Binder variants against a DUF3088 domain-containing protein

The target is a DUF3088 domain-containing protein from Alphaproteobacteria.

Target sequence: MTRDTLFLLPPGFEANGQREFCPECAEIWGLIAWYPALKETVDIAYVGIAHPREPLVRLLGPGNHNAPTLVLAAGSPRATSVTYNEAGGHAFLPSARLIARHFAGLYGTPMPRGG

Starting binder sequence: GVSEEDEELFYELAEALIYLDPEHGREIVRVALRVMRREGESIEEAIEVIAEMLENFPTRRARRLLRRYRRWRRRR

Backbone model:
Amino acid sequence: MTRDTLFLLPPGFEANGQREFCPECAEIWGLIAWYPALKETVDIAYVGIAHPREPLVRLLGPGNHNAPTLVLAAGSPRATSVTYNEAGGHAFLPSARLIARHFAGLYGTPMPRGG
Amino acid sequence: GVSEEDEELFYELAEALIYLDPEHGREIVRVALRVMRREGESIEEAIEVIAEMLENFPTRRARRLLRRYRRWRRRR
Repeated sequence: MTRDTLFLLPPGFEANGQREFCPECAEIWGLIAWYPALKETVDIAYVGIAHPREPLVRLLGPGNHNAPTLVLAAGSPRATSVTYNEAGGHAFLPSARLIARHFAGLYGTPMPRGG
Repeated sequence: GVSEEDEELFYELAEALIYLDPEHGREIVRVALRVMRREGESIEEAIEVIAEMLENFPTRRARRLLRRYRRWRRRR
């Protein structure tokens, strides 16, 4: 893994008898839509809604399977205002809000309103 | 390597975006430059980003610059 990896659900998926989307993933896509340079900082990987989410579980161990999750590559810079989870030898952020704060600290995008 | 053509295109696209949306456009350009610096990205990638945002502005200047950008991109 040479770049940070942003794990997301696909933009649309079948759940509960209908087409759904992941609201937290959409928050990150909103940041990317307003600040497209963010796409250059990560590799995007899609995971399914079903558990186990093998790519995440392989990296981070059982229980670390949220989407969105940002997994840092070895040696990647960290934002001083963000506390990173650690598992499987990887630093990671398991929520849209933490990921947004990470981007703000490193790249100057706006902070998420409400923290 | 960065060519004079690449630098000139970047400046013109950035200037146009800032003129059309002074507050947000400056922020977009600043973020792109910081990503370039921190991630070691090329100016070509910064050009792509700013051109993408400029596509949201239906003005004559924006359209002219985007045509120049598309010619530049085809040569890459």

Every structure and binding effect described here is a computational prediction, not a measurement.

How does changing the binder's valine 31 to serine alter its interaction with the target?

Prediction: The interaction is diminished. In the starting design, Val31 on helix 2 rests against the target's Tyr35, Tyr107 and Thr109. The variant has no reliable bound model, but small, polar serine probably fills this partly aromatic site poorly.

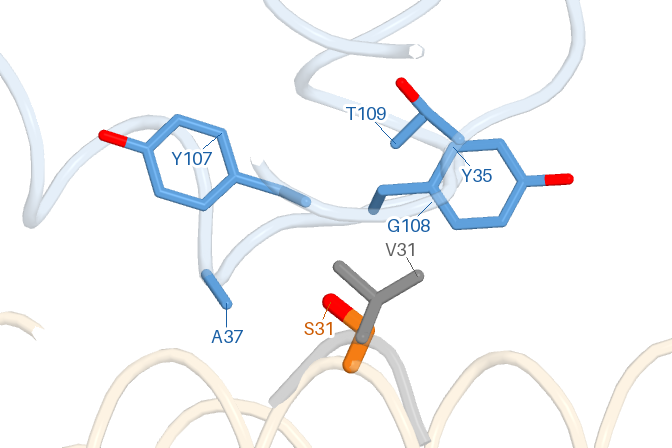
Valine 31 to serine, overlaid on the earlier pose, with the old side chain gray, the new one orange and target residues including Tyr35, Tyr107 and Thr109 blue. These views use one predicted model apiece and draw its polar contacts as dashes; some don't hold up in repeat predictions, and the text doesn't count them.

Does histidine 24 to glutamate make this a weaker binder?

Prediction: Yes, weaker. The binder's His24, on helix 2, lies against the target's Trp34 and Tyr35. Glutamate's placement is uncertain, though a carboxylate is plausibly a poorer partner for these aromatic residues than the histidine ring.

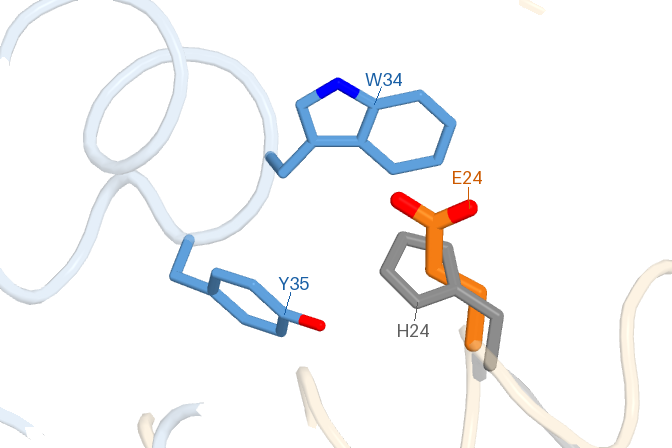
Histidine 24 to glutamate, overlaid on the earlier pose beside target Trp34 and Tyr35.

Do glutamate 52 to isoleucine and methionine 53 to valine together affect binding?

Prediction: They seem to, and binding weakens. Both original residues reach from helix 3 to the target's Pro36, and the variant cannot be placed with confidence. Neighboring beta-branched side chains may unsettle the helix, but neither replacement can be blamed alone.

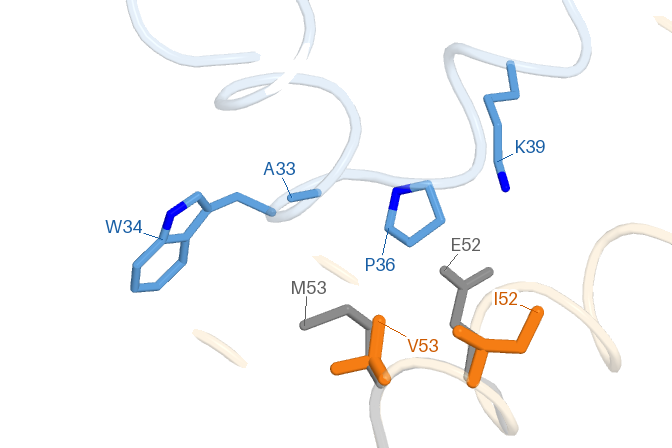
Glutamate 52 to isoleucine and methionine 53 to valine, overlaid on the earlier pose near target Trp34 and Pro36.

Is methionine 53 to serine affinity-enhancing, affinity-reducing or neutral?

Prediction: Roughly neutral, and the replacement is not kept. This suggests that the contact between the binder's Met53 and the target's Pro36 is dispensable, although the variant's binding geometry is too uncertain to explain the result.

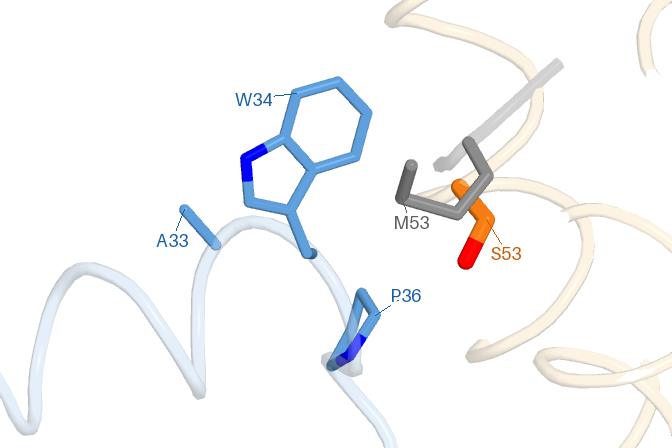
Methionine 53 to serine, with target Ala33, Trp34 and Pro36.

Would valine 31 to phenylalanine with valine 49 to leucine bind any differently from the best design so far?

Prediction: Yes, more weakly. The binder's Val31 sits against the target's tyrosines, while its Val49, on helix 3, meets the target's Pro36 and Ala37. No dependable pose emerges. Both replacements add hydrophobic bulk, so crowding at either site is a reasonable guess.

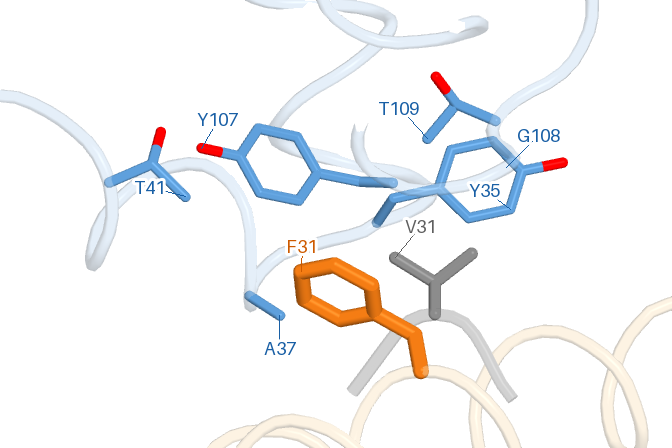
Valine 31 to phenylalanine, overlaid on the earlier pose among target Tyr35, Tyr107 and Thr109.

What do glutamate 39 to histidine and glutamate 52 to lysine do to the interaction?

Prediction: They leave it essentially unaltered, so the starting design stays. On helix 2, His39 reproduces glutamate's contacts, touching the target's Thr41 and Tyr107 and hydrogen bonding to the latter. The binder's Lys52 loses steady contact with the target's Pro36, at no evident net cost.

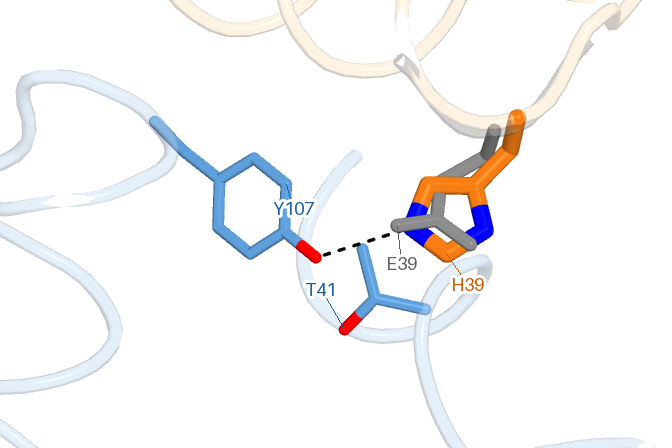
Glutamate 39 to histidine, with target Thr41 and Tyr107.

Do glutamate 27 to tryptophan and arginine 38 to phenylalanine weaken binding?

Prediction: Yes, they do. On helix 2, Glu27 hydrogen bonds to the target's Tyr35, and Arg38 hydrogen bonds to the backbone of the target's Leu106 while leaning on Tyr107. The variant's pose is unresolved. Phenylalanine's side chain cannot donate a hydrogen bond and tryptophan cannot stand in for a carboxylate, so either may be responsible.

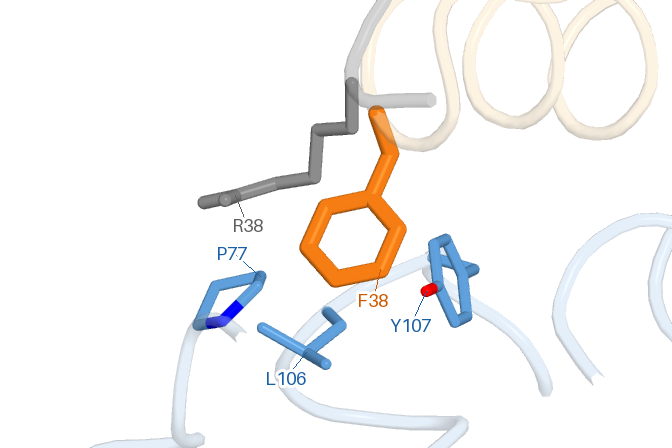
Arginine 38 to phenylalanine, overlaid on the earlier pose near target Pro77, Leu106 and Tyr107.

Does valine 35 to tyrosine count as affinity-enhancing, affinity-reducing or neutral?

Prediction: Affinity-reducing. The binder's Val35, on helix 2, nestles among the target's Ala37, Thr41 and Tyr107. Tyrosine is probably too large for this space, though there is no trustworthy model of its fit.

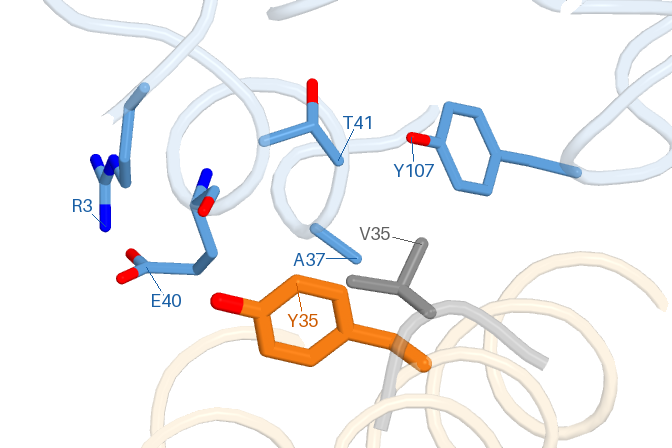
Valine 35 to tyrosine, overlaid on the earlier pose among target Ala37, Thr41 and Tyr107.

Would isoleucine 28 to valine make the binder hold the target any differently?

Prediction: Yes, more strongly, and this becomes the best design so far. Ile28 on helix 2 presses against the target's Tyr35, whereas the shorter valine only grazes Trp34 and Tyr35. The contacts do not explain the gain, although less bulk might let neighboring residues settle better.

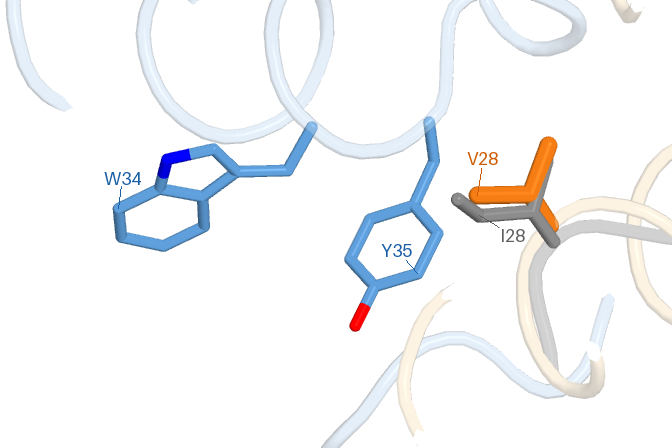
Isoleucine 28 to valine, with target Trp34 and Tyr35.

How do glutamate 41 to valine and glutamate 52 to asparagine alter the interaction?

Prediction: The interaction is diminished. Val41, in the loop between helices 2 and 3, still touches the target's Glu40 and removes a like charge from beside it. The binder's Asn52 loses its hold on the target's Pro36. Asparagine's poor fit in helices may outweigh any charge relief, but the two effects are not separated.

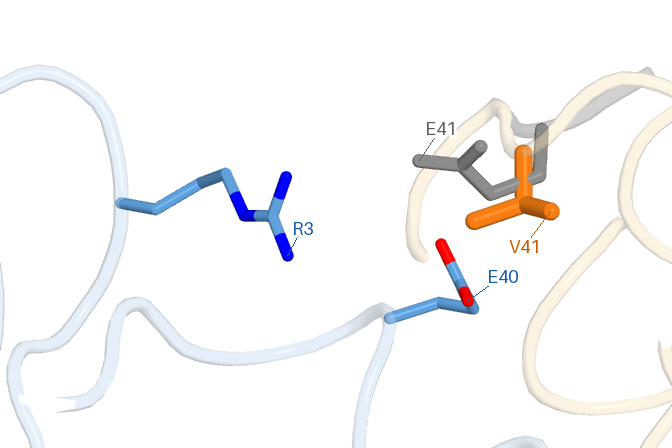
Glutamate 41 to valine, with target Arg3 and Glu40.

Does glutamate 39 to arginine make this a weaker binder?

Prediction: No, a stronger one, and Arg39 is carried forward with Val28. Arginine keeps contact with the target's Thr41 and Tyr107, though not the hydrogen bond to Tyr107. It also reaches further across the target, forming a salt bridge with Asp4, hydrogen bonding to Ser76 and the Thr2 backbone, and touching Met1 and Pro77. Its length and positive charge probably account for the gain.

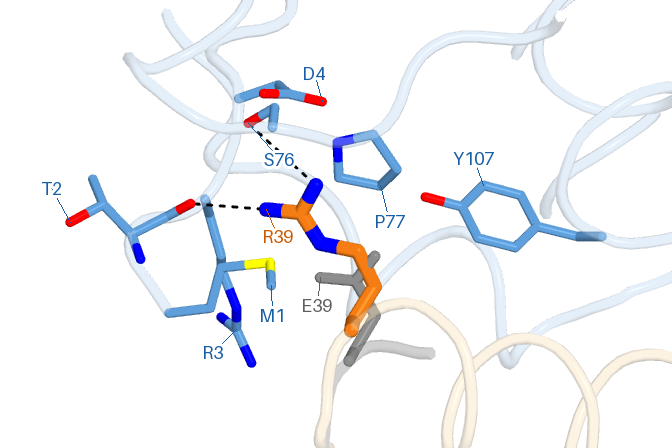
Glutamate 39 to arginine, with target Met1, Thr2, Asp4, Ser76, Pro77 and Tyr107.

Does arginine 30 to leucine affect binding?

Prediction: It doesn't appear to, and arginine stays. Arg30 on helix 2 only brushes the target's Gly108, and leucine makes no lasting contact, which suggests a peripheral position.

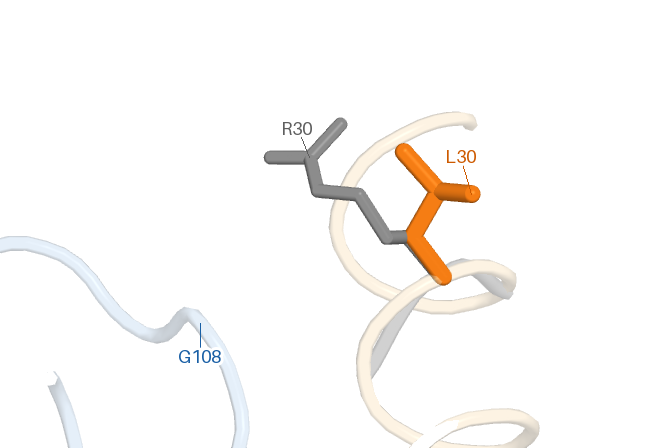
Arginine 30 to leucine, with target Gly108.

Is valine 35 to leucine with glutamate 41 to lysine affinity-enhancing, affinity-reducing or neutral?

Prediction: Strongly affinity-reducing, with no reliable bound arrangement. Leucine may overfill valine's site among the target's Ala37, Thr41 and Tyr107, as tyrosine seems to. Lysine removes the like charge near the target's Glu40 but could be repelled by its Arg3. The share of each replacement is unknown.

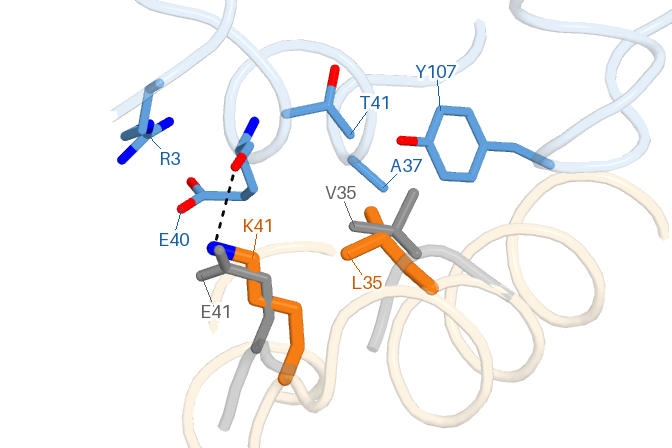
Valine 35 to leucine and glutamate 41 to lysine, with target Arg3, Ala37, Glu40, Thr41 and Tyr107.

Would the glutamate 41 to arginine variant bind any differently from the best design so far?

Prediction: Yes, more weakly. The binder's Arg41 hydrogen bonds to the backbone of the target's Glu40 but lies against the target's Arg3, apparently trading one repulsion for another. Meanwhile, the binder's Arg39 gains a hydrogen bond to the target's Tyr107 but loses its bond to Thr2 and its packing against Met1 and Tyr107.

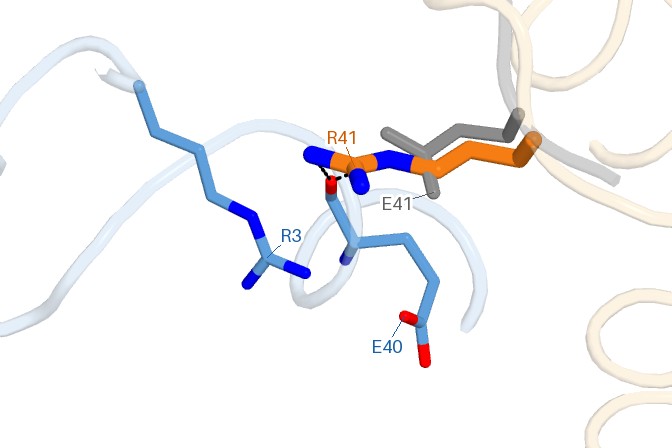
Glutamate 41 to arginine, with target Arg3 and Glu40.

How does the interaction respond to valine 31 to glutamate with arginine 38 to glutamate?

Prediction: It is greatly diminished. No convincing pose is found, so the explanation rests on the old contacts. The binder's Glu31 would bury a charge against the target's Tyr35 and Tyr107, and its Glu38 could not donate arginine's hydrogen bond to the target's Leu106 backbone. Either or both may matter.

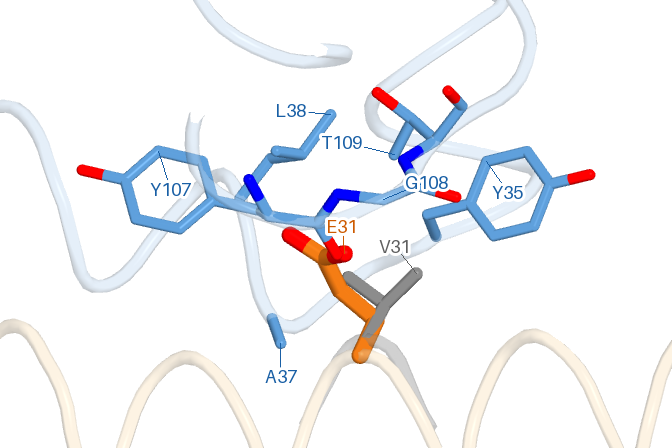
Valine 31 to glutamate, overlaid on the earlier pose among target Tyr35, Tyr107 and Thr109.

Do glutamate 41 to methionine and glutamate 45 to serine make this a weaker binder?

Prediction: No, a stronger one, and both are kept. Both glutamates sit near the target's Glu40. In their place, Met41 lies against the target's Ala37 and Glu40, and Ser45 on helix 3 just skims Glu40. Elsewhere, the binder's Val28 settles against the target's Tyr35, and its Arg39 exchanges contacts with the target's Met1 and Thr2 for a hydrogen bond to Tyr107. Less repulsion and added packing probably help, though neither replacement is tested alone.

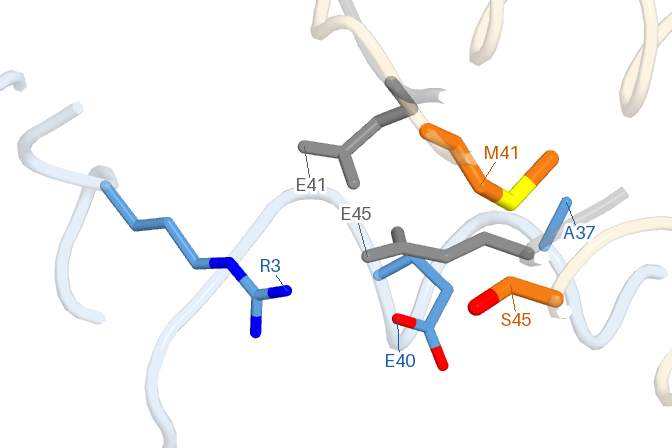
Glutamate 41 to methionine and glutamate 45 to serine, with target Arg3, Ala37 and Glu40.

Does histidine 24 to methionine have any effect on binding?

Prediction: It seems to, and binding weakens sharply. In the best design so far, His24 lies against the target's Trp34 and Tyr35 and hydrogen bonds to the Trp34 backbone. Methionine keeps no stable contact. Together with the glutamate variant, this suggests that the site favors a ring able to donate a hydrogen bond.

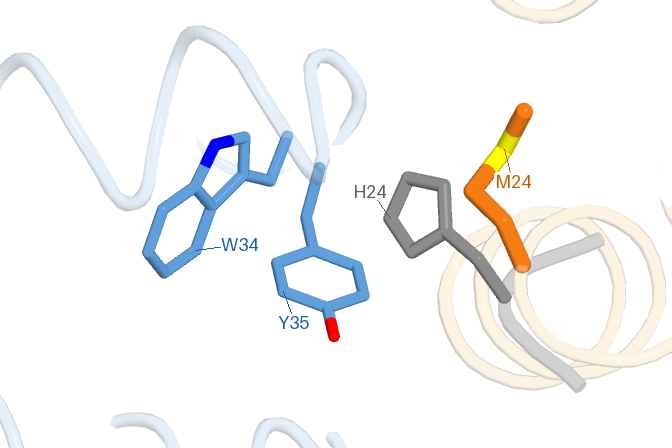
Histidine 24 to methionine, with target Trp34 and Tyr35.

Is arginine 39 to glutamate affinity-enhancing, affinity-reducing or neutral?

Prediction: Affinity-reducing, so arginine stays. Glutamate still touches and hydrogen bonds to the target's Tyr107, but loses the salt bridge with Asp4 and the contacts with Thr41 and Pro77. Arginine's advantage therefore seems to lie in what it reaches beyond Tyr107.

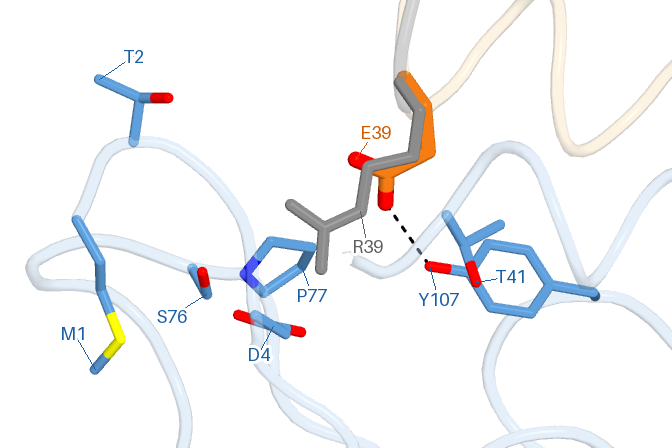
Arginine 39 to glutamate, with target Asp4, Thr41, Pro77 and Tyr107.

The best design overall combines isoleucine 28 to valine, glutamate 39 to arginine, glutamate 41 to methionine and glutamate 45 to serine. It is predicted to bind far better than the starting design, and its interface is modelled with confidence.

Final binder sequence: GVSEEDEELFYELAEALIYLDPEHGREVVRVALRVMRRRGMSIESAIEVIAEMLENFPTRRARRLLRRYRRWRRRR

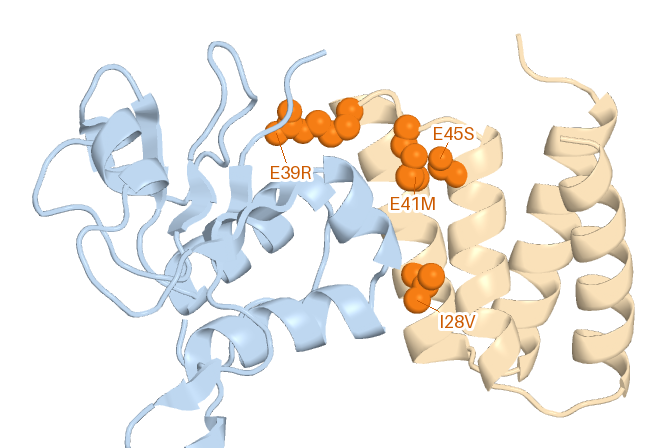
The final complex, with the target pale blue, the binder pale orange and the side chains that differ from the start as orange spheres.

The predictions favor a binder whose helix 2 carries the interface, running across the target's Trp34, Tyr35 and Tyr107. Compact valines suit binder positions 28, 31 and 35. Around them, the favored residues combine packing with polar bonds: His24 to the target's Trp34 backbone, and Arg39 to its Asp4 and Tyr107. The binder's Glu27 and Arg38 also look worth keeping for their hydrogen bonds, though neither is replaced alone.

Near the target's Glu40 and Arg3, the predictions favor the uncharged pair of methionine at binder position 41 and serine at 45. On helix 3, Val49, Glu52 and Met53 cover the target's Pro36, with positions 52 and 53 tolerating some replacements. The choices to avoid are polar residues at 31, larger residues at 35 and probably 31, charge of either sign at 41, paired beta-branched residues at 52 and 53, and giving up histidine at 24 or arginine at 39.